# Designing a minibinder against an MmcQ-like protein

The target is an MmcQ-like protein from Gammaproteobacteria.

Target sequence: MNQKDVELFLLSQKAAESGLPFGPQALVFKVMGKMFAVVSQQEAVARVTLKGTPADVAFLVDEFAAIKPGYYMDKKHWMTISLSGEIDDGMLQDLIIRSYHLVVAKLKKSERDRLTQQE

Starting binder: PSVDEQLDKILEKVKKLLKAEKNVAFRVWPKEGGEGINIQAIPTDDEVDREKLEQLKEAFRRLAELANKHGVSLKEIHRRLDKVMDEVAQ

Predicted structure:
């Protein structure tokens, strides 16, 4: 998946919204006002930053050269994945879905109710 | 006080704020045209503590101004901020 494919997949998640609070260099994806992904480019390398459990982040950072602790974020819960080709499309999509659901799982009841009412 | 001492003072404040408010991310990038650096704080949750967010924004503004005034490289700023983030995680 290239950067555009990743952006489209992120937007396909229920009630996902994107924005450029940093300007054109980083596209932020939120669900119910909470960030679940950032797509960025640095030195011509596209990256996606995703939420994970501390155990998953530690494991994935150790196992994959393309995965580093979240760049300038809470390093226990965030990881930055380079779109270099090391991480295959199926795995990348699974990590995106996992990040989205981790954020959704921590929404307040009112926020979850609003999300469920959206079709 | 030296540039290093001034940077360390600002970075201590950044560290304390990031320890107290986990719902903030930040980015560092070169200014358009390559003359200096930008640093910007971003809330990761709309319910972030606004006072702490504004203090982080001000600290980052001062950090960028000091670095730009004295020609501190983007690489050196990354190195110092990486150290701060490691300490925040401890």
């Amino acid at each position: 998946m290239n950067q555009k494919d990743v952006e489209l997949f992120l937007l396909s998640q229920k009630a996902a919204e994107s924005g450029l609070p940093f300007g054109p260099q980083a596209l932020v994806f939120k669900v119910m006002g909470k960030m679940f992904a950032v797509v960025s480019q640095q030195e011509a390398v596209a990256r996606v930053t995703l939420k994970g459990t501390p155990a998953d982040v530690a494991f994935l950072v150790d196992e994959f050269a393309a995965i580093k602790p979240g760049y300038y974020m809470d390093k226990k819960h965030w990881m930055t994945i380079s779109l270099s080709g090391e991480i295959d499309d199926g795995m990348l999509q699974d990590l995106i879905i996992r990040s989205y659901h981790l954020v959704v799982a921590k929404l307040k009841k009112s926020e979850r109710d609003r999300l469920t009412q959206q079709e | 006080p030296s540039v290093d001492e001034q940077l360390d003072k600002i970075l201590e404040k950044v560290k304390k704020l990031l320890k107290a408010e986990k719902n903030v991310a930040f980015r560092v990038w070169p200014k358009e045209g390559g003359e200096g650096i930008n640093i910007q704080a971003i809330p990761t949750d709309d319910e972030v503590d606004r006072e702490k967010l504004e203090q982080l924004k001000e600290a980052f503004r001062r950090l960028a101004e000091l670095a730009n005034k004295h020609g501190v490289s983007l690489k050196e700023i990354h190195r110092r901020l990486d150290k701060v983030m490691d300490e925040v995680a401890q």

All structures and binding effects here are model predictions, and experiments might show something different.

## The first strand and the target's Y72

What happens when the binder takes F26->Y/V28->N/M85->V?

Prediction: The mutant ranks worse than the starting design, our baseline. Binder F26 and V28, on the first strand, rest against target Y72, while M85, on the third helix, lies against target Y72 and M73. The mutant cannot be placed reliably. Adding polarity and shortening the methionine may weaken this hydrophobic cluster.

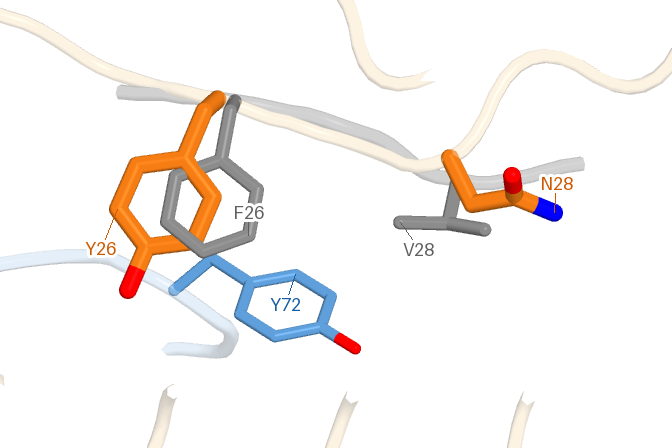
F26->Y/V28->N beside target Y72, with old side chains in gray, new ones in orange and the target in blue. Only one of the repeated predictions is pictured each time, with dashes for its possible hydrogen bonds; only those that persist from model to model count as bonds in the text.

How does F26->W/D46->Q/D82->L fare?

Prediction: It scores below the baseline. Tryptophan enlarges the ring beside target Y72, glutamine removes the charge that paired binder D46 with target K30, and leucine replaces an aspartate that only grazed the target. With no dependable model of the complex, any of these could be responsible.

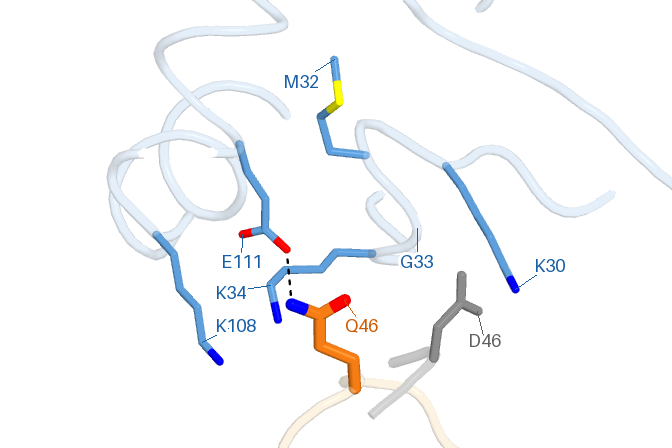
D46->Q near target K30, G33, K34 and K108.

What about P43->I/D45->V/M85->W?

Prediction: This mutant is predicted to bind worse, and its placement is uncertain. Binder P43 made little contact, but D45 formed a salt bridge with target K34, which valine cannot do. Tryptophan may also fit poorly where flexible M85 met target Y72 and M73.

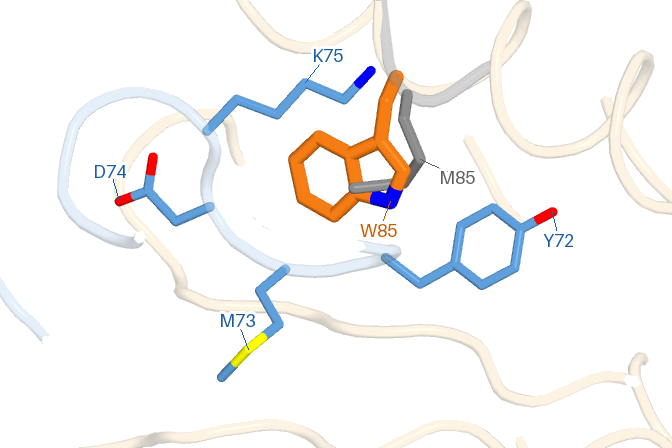
M85->W laid onto the earlier design's pose, near target Y72, M73 and K75.

What does F26->R do alone?

Prediction: Predicted affinity decreases, and no clear binding mode emerges. Binder F26 shared a backbone hydrogen bond with target Y72 and also leaned against that tyrosine. Arginine has the same backbone groups, so the loss suggests that the shape and nonpolar surface of phenylalanine help hold the strand in place.

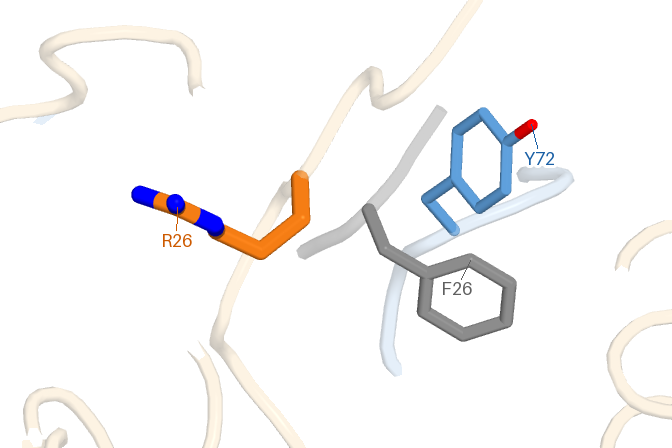
F26->R beside target Y72.

## The helices and the second strand

Does a charge reversal on the binder's second helix, R50->E, matter?

Prediction: The mutant ranks far better and becomes the baseline. Neither side chain keeps steady contact with the target, so direct contacts do not explain the gain. Elsewhere, binder I42 now meets target V28, and binder D46 pairs with target K34, though it also nears the like-charged E111. Binder D45 and D46 lose their packing against target K34 and G33, respectively, and E47 loses its salt bridge to target K108. A more negative binder may suit this lysine-rich surface.

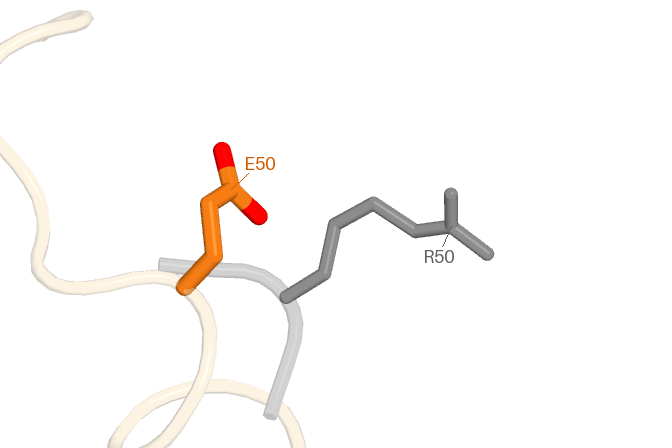
R50->E, with no target residue close enough to draw.

With E50 in place, what follows from Q40->D/K52->L/L74->M?

Prediction: The mutant scores above the baseline, and all three swaps carry forward. Binder Q40 sat against target F22, which the shorter aspartate only brushes, while binder W29 gains a hydrogen bond to the F22 backbone. The helical positions 52 and 74 have no lasting target contact before or after. The benefit could come from a local rearrangement or from the binder's own fold.

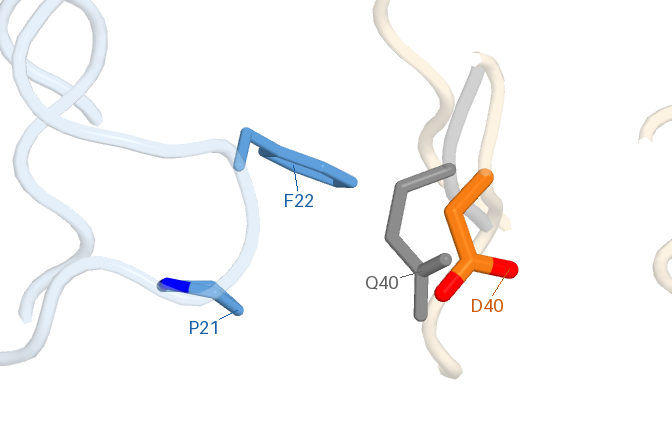
Q40->D near target P21 and F22.

What does A20->E do on the binder's first helix?

Prediction: It ranks about the same and is not kept. Neither alanine nor glutamate engages the target steadily here. Extra negative charge, it seems, is not enough in itself.

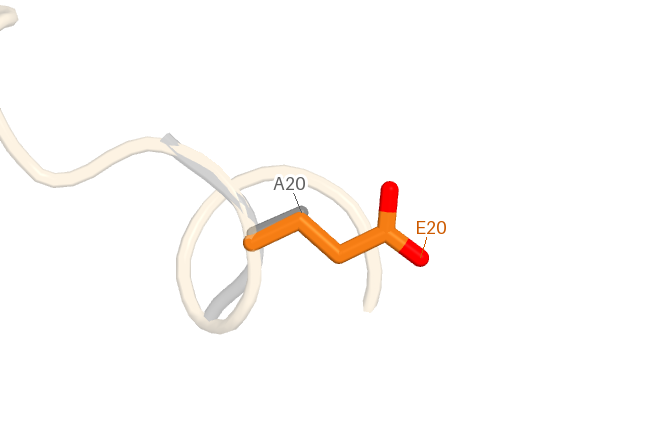
A20->E, with no target residue near enough to show.

## Between the target's F22 and Y72

Where does A25->I/W29->I/D82->W land?

Prediction: It scores far below the baseline, with no trustworthy placement. Binder A25 touched target M73, W29 lay against target F22 and G23, and D82 hydrogen-bonded to target Y72. Isoleucine lacks the indole NH that can donate to the F22 backbone, and the other swaps add bulk at existing contacts. Their effects cannot be separated.

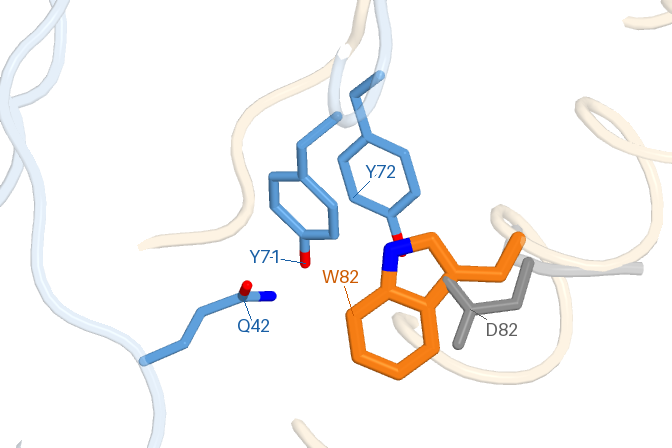
D82->W laid onto the earlier design's pose, near target Q42, Y71 and Y72.

What if the only swap is A25->W?

Prediction: The mutant is predicted to bind worse. Where alanine met only target M73, tryptophan also reaches target F22, A26, V28, M35, V38 and Y72, and binder D82 gains a hydrogen bond to target Y71. However, binder R27 loses its hold on Y71, and I42 leaves target V28. The large ring may wedge its neighbours away from more useful contacts.

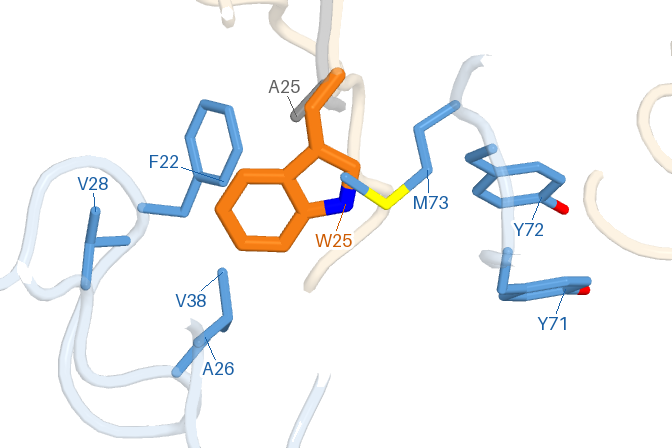
A25->W among target F22, V28, V38, Y72 and M73.

How does the binder's third helix respond to H78->N?

Prediction: Predicted affinity is essentially unchanged, and the baseline keeps histidine. Asparagine preserves the backbone and side-chain hydrogen bonds to target Y72, but gives up the packing there and the bond to target Y71. Binder A25 picks up contact with target M35. A small polar group appears sufficient at position 78.

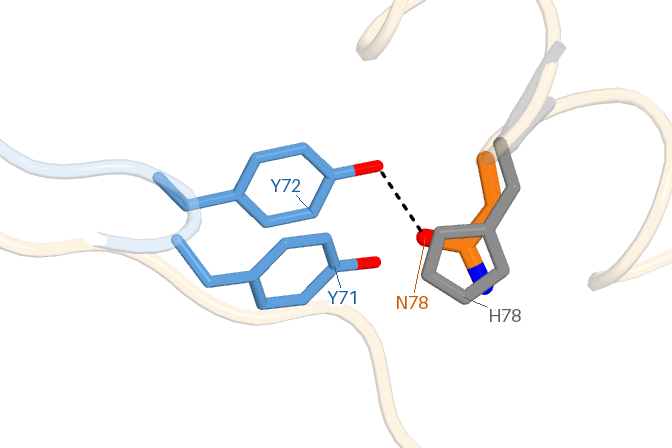
H78->N beside target Y71 and Y72.

## The acidic loop and the first strand

What comes of V24->S/F26->H/D46->N?

Prediction: The mutant ranks far worse and finds no convincing position on the target. Binder V24 only skimmed target Y72, M73 and D74. Histidine puts a more polar ring where F26 met Y72, and asparagine cannot keep the salt bridge from binder D46 to target K34. Separate parts of the interface may be weakened together.

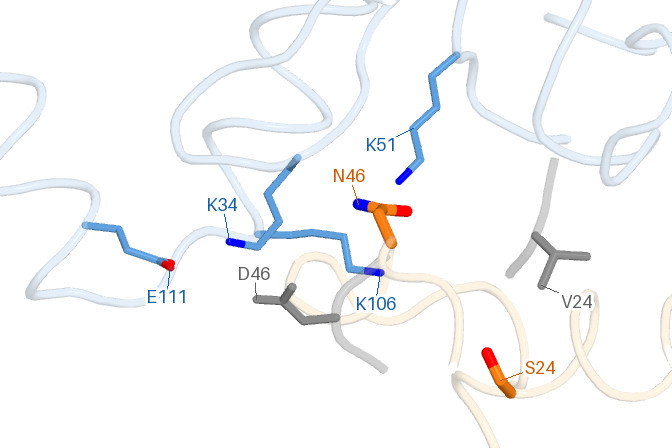
D46->N/V24->S laid onto the earlier design's pose, with target K34, K51, K106 and E111.

And F26->I/P30->Q/L81->W?

Prediction: Predicted affinity decreases sharply, and the bound arrangement is unresolved. Binder F26 and L81 both pressed against target Y72, whereas P30 hardly reached target Q25. Trading a flat ring for a branched chain while enlarging leucine plausibly spoils the fit around the tyrosine.

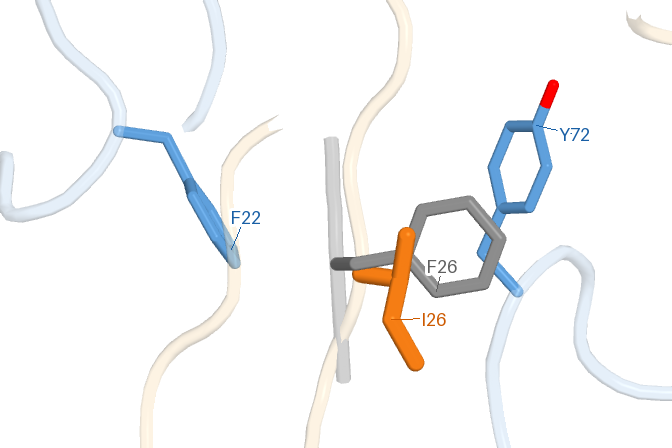
F26->I near target F22 and Y72.

How do the charged swaps D45->E/D46->R/L81->E compare?

Prediction: The mutant is predicted to bind far worse. Binder position 45 keeps its salt bridge to target K51 and exchanges K106 for K34. Binder R46 pairs with target E111 and bonds to the M32 backbone, but puts positive charge beside K34, the former partner of D46. Binder E81 scarcely reaches target Y72, which leucine covered, and R27 loses target Y71. Repulsion and lost packing may outweigh the new contacts, including a backbone bond from binder T44 to target M35.

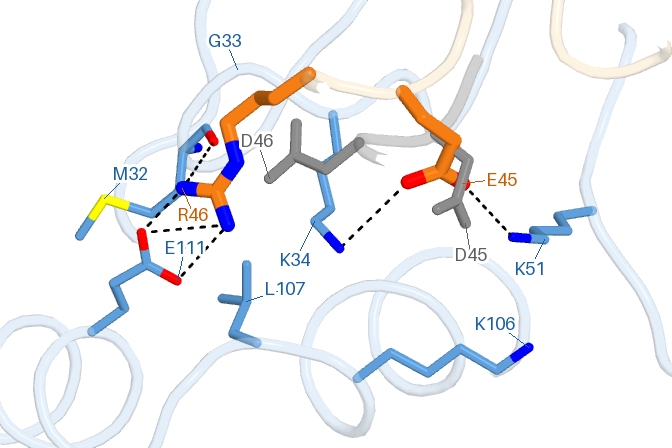
D46->R/D45->E near target M32, K34, K51, K106 and E111.

What is the effect of F26->L/R27->Y/D40->Y?

Prediction: The mutant scores far below the baseline and cannot be positioned with confidence. Leucine removes the aromatic ring beside target Y72. Tyrosines replace binder R27, which spanned target F22 and Y71, and D40, which lightly touched F22. Crowding near F22 is possible, but no single swap can be blamed.

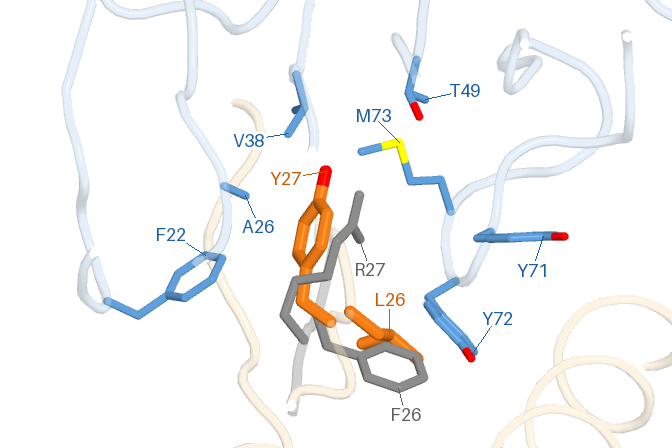
R27->Y/F26->L near target F22, Y71, Y72 and M73.

What does R27->F do by itself?

Prediction: It ranks worse. Phenylalanine keeps contact with target F22 and adds Q25, A26 and S40, but abandons arginine's packing against target Y71 and its hydrogen bond to that backbone. Binder D45 also loses target K106, although P30, T44 and D82 gain contacts. Arginine's long reach and hydrogen-bonding tip seem to suit this site better than a ring.

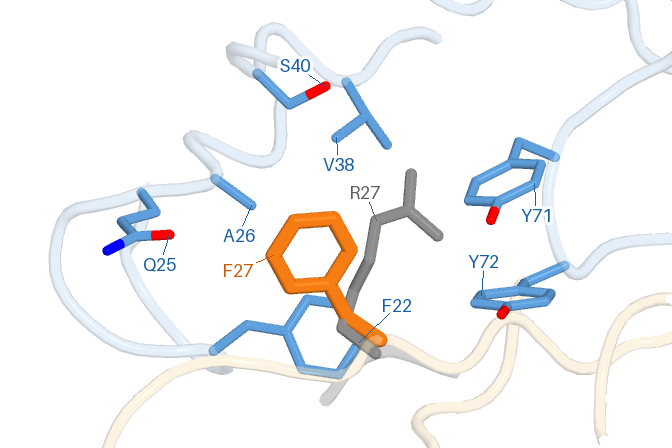
R27->F among target F22, Q25, A26, S40 and Y71.

## The second strand and the first and third helices

What happens with V14->I/P43->A/H78->N?

Prediction: Predicted affinity increases, and all three swaps are kept. Binder position 14 still has no steady target contact, A43 just grazes target K30 and M35, and N78 retains the hydrogen bonds to target Y72. Binder T44 gains a backbone bond with target M35, and D45 a salt bridge with target K34, while D46 loses its packing against that lysine. Because H78->N alone was neutral, the gain probably involves the other swaps. Removing proline may let the adjoining loop settle, though no mutant isolates that effect.

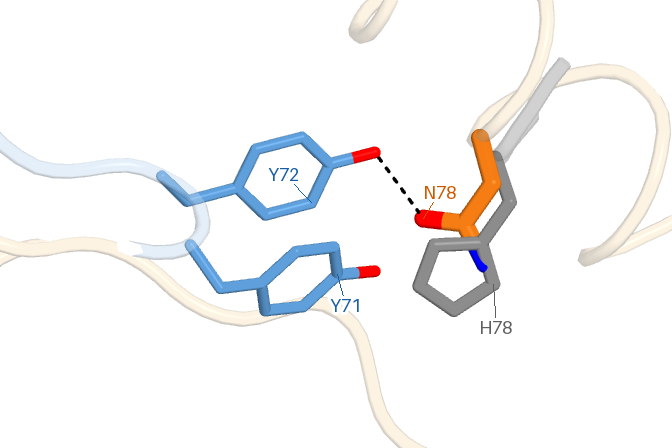
H78->N next to target Y71 and Y72.

## The whole interface

The best design carries V14->I/Q40->D/P43->A/R50->E/K52->L/L74->M/H78->N. It ranks far better than the start, and its interface is modelled with confidence.

Final binder: PSVDEQLDKILEKIKKLLKAEKNVAFRVWPKEGGEGINIDAIATDDEVDEELLEQLKEAFRRLAELANKHGVSMKEINRRLDKVMDEVAQ

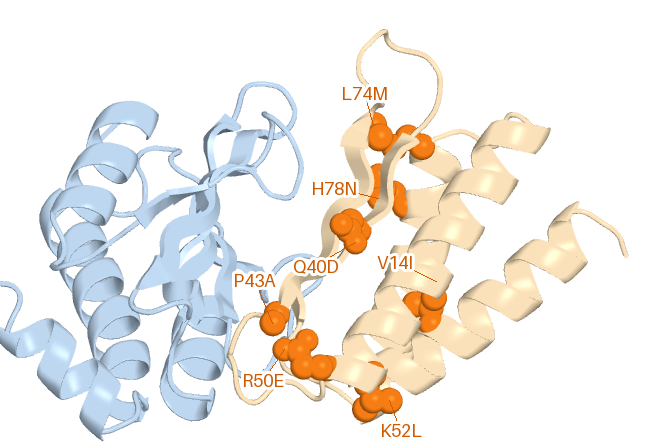
The final complex, with the target in pale blue, the binder in pale orange and side chains that differ from the start as orange spheres.

The predictions favor a binder that surrounds target Y72 with hydrophobic side chains at F26, L81 and M85 and polar partners at positions 78 and 82. Histidine or asparagine serves at 78. Every mutant replacing binder F26 ranks worse, although only arginine was tried alone.

Along the binder's strands, they favor a small residue at 25, arginine at 27 to span target F22 and Y71, and W29 and I42 against F22. In the binder's loop, they favor backbone pairing between T44 and target M35, with acidic residues at 45 and 46 facing target K34. Glutamate at binder position 50 brings a large predicted gain without steady contact.

The clearest things to avoid in the binder are tryptophan at 25, arginine at 26 and phenylalanine at 27. Combined swaps also argue, less directly, against removing the loop's negative charge or making position 81 bulky or charged.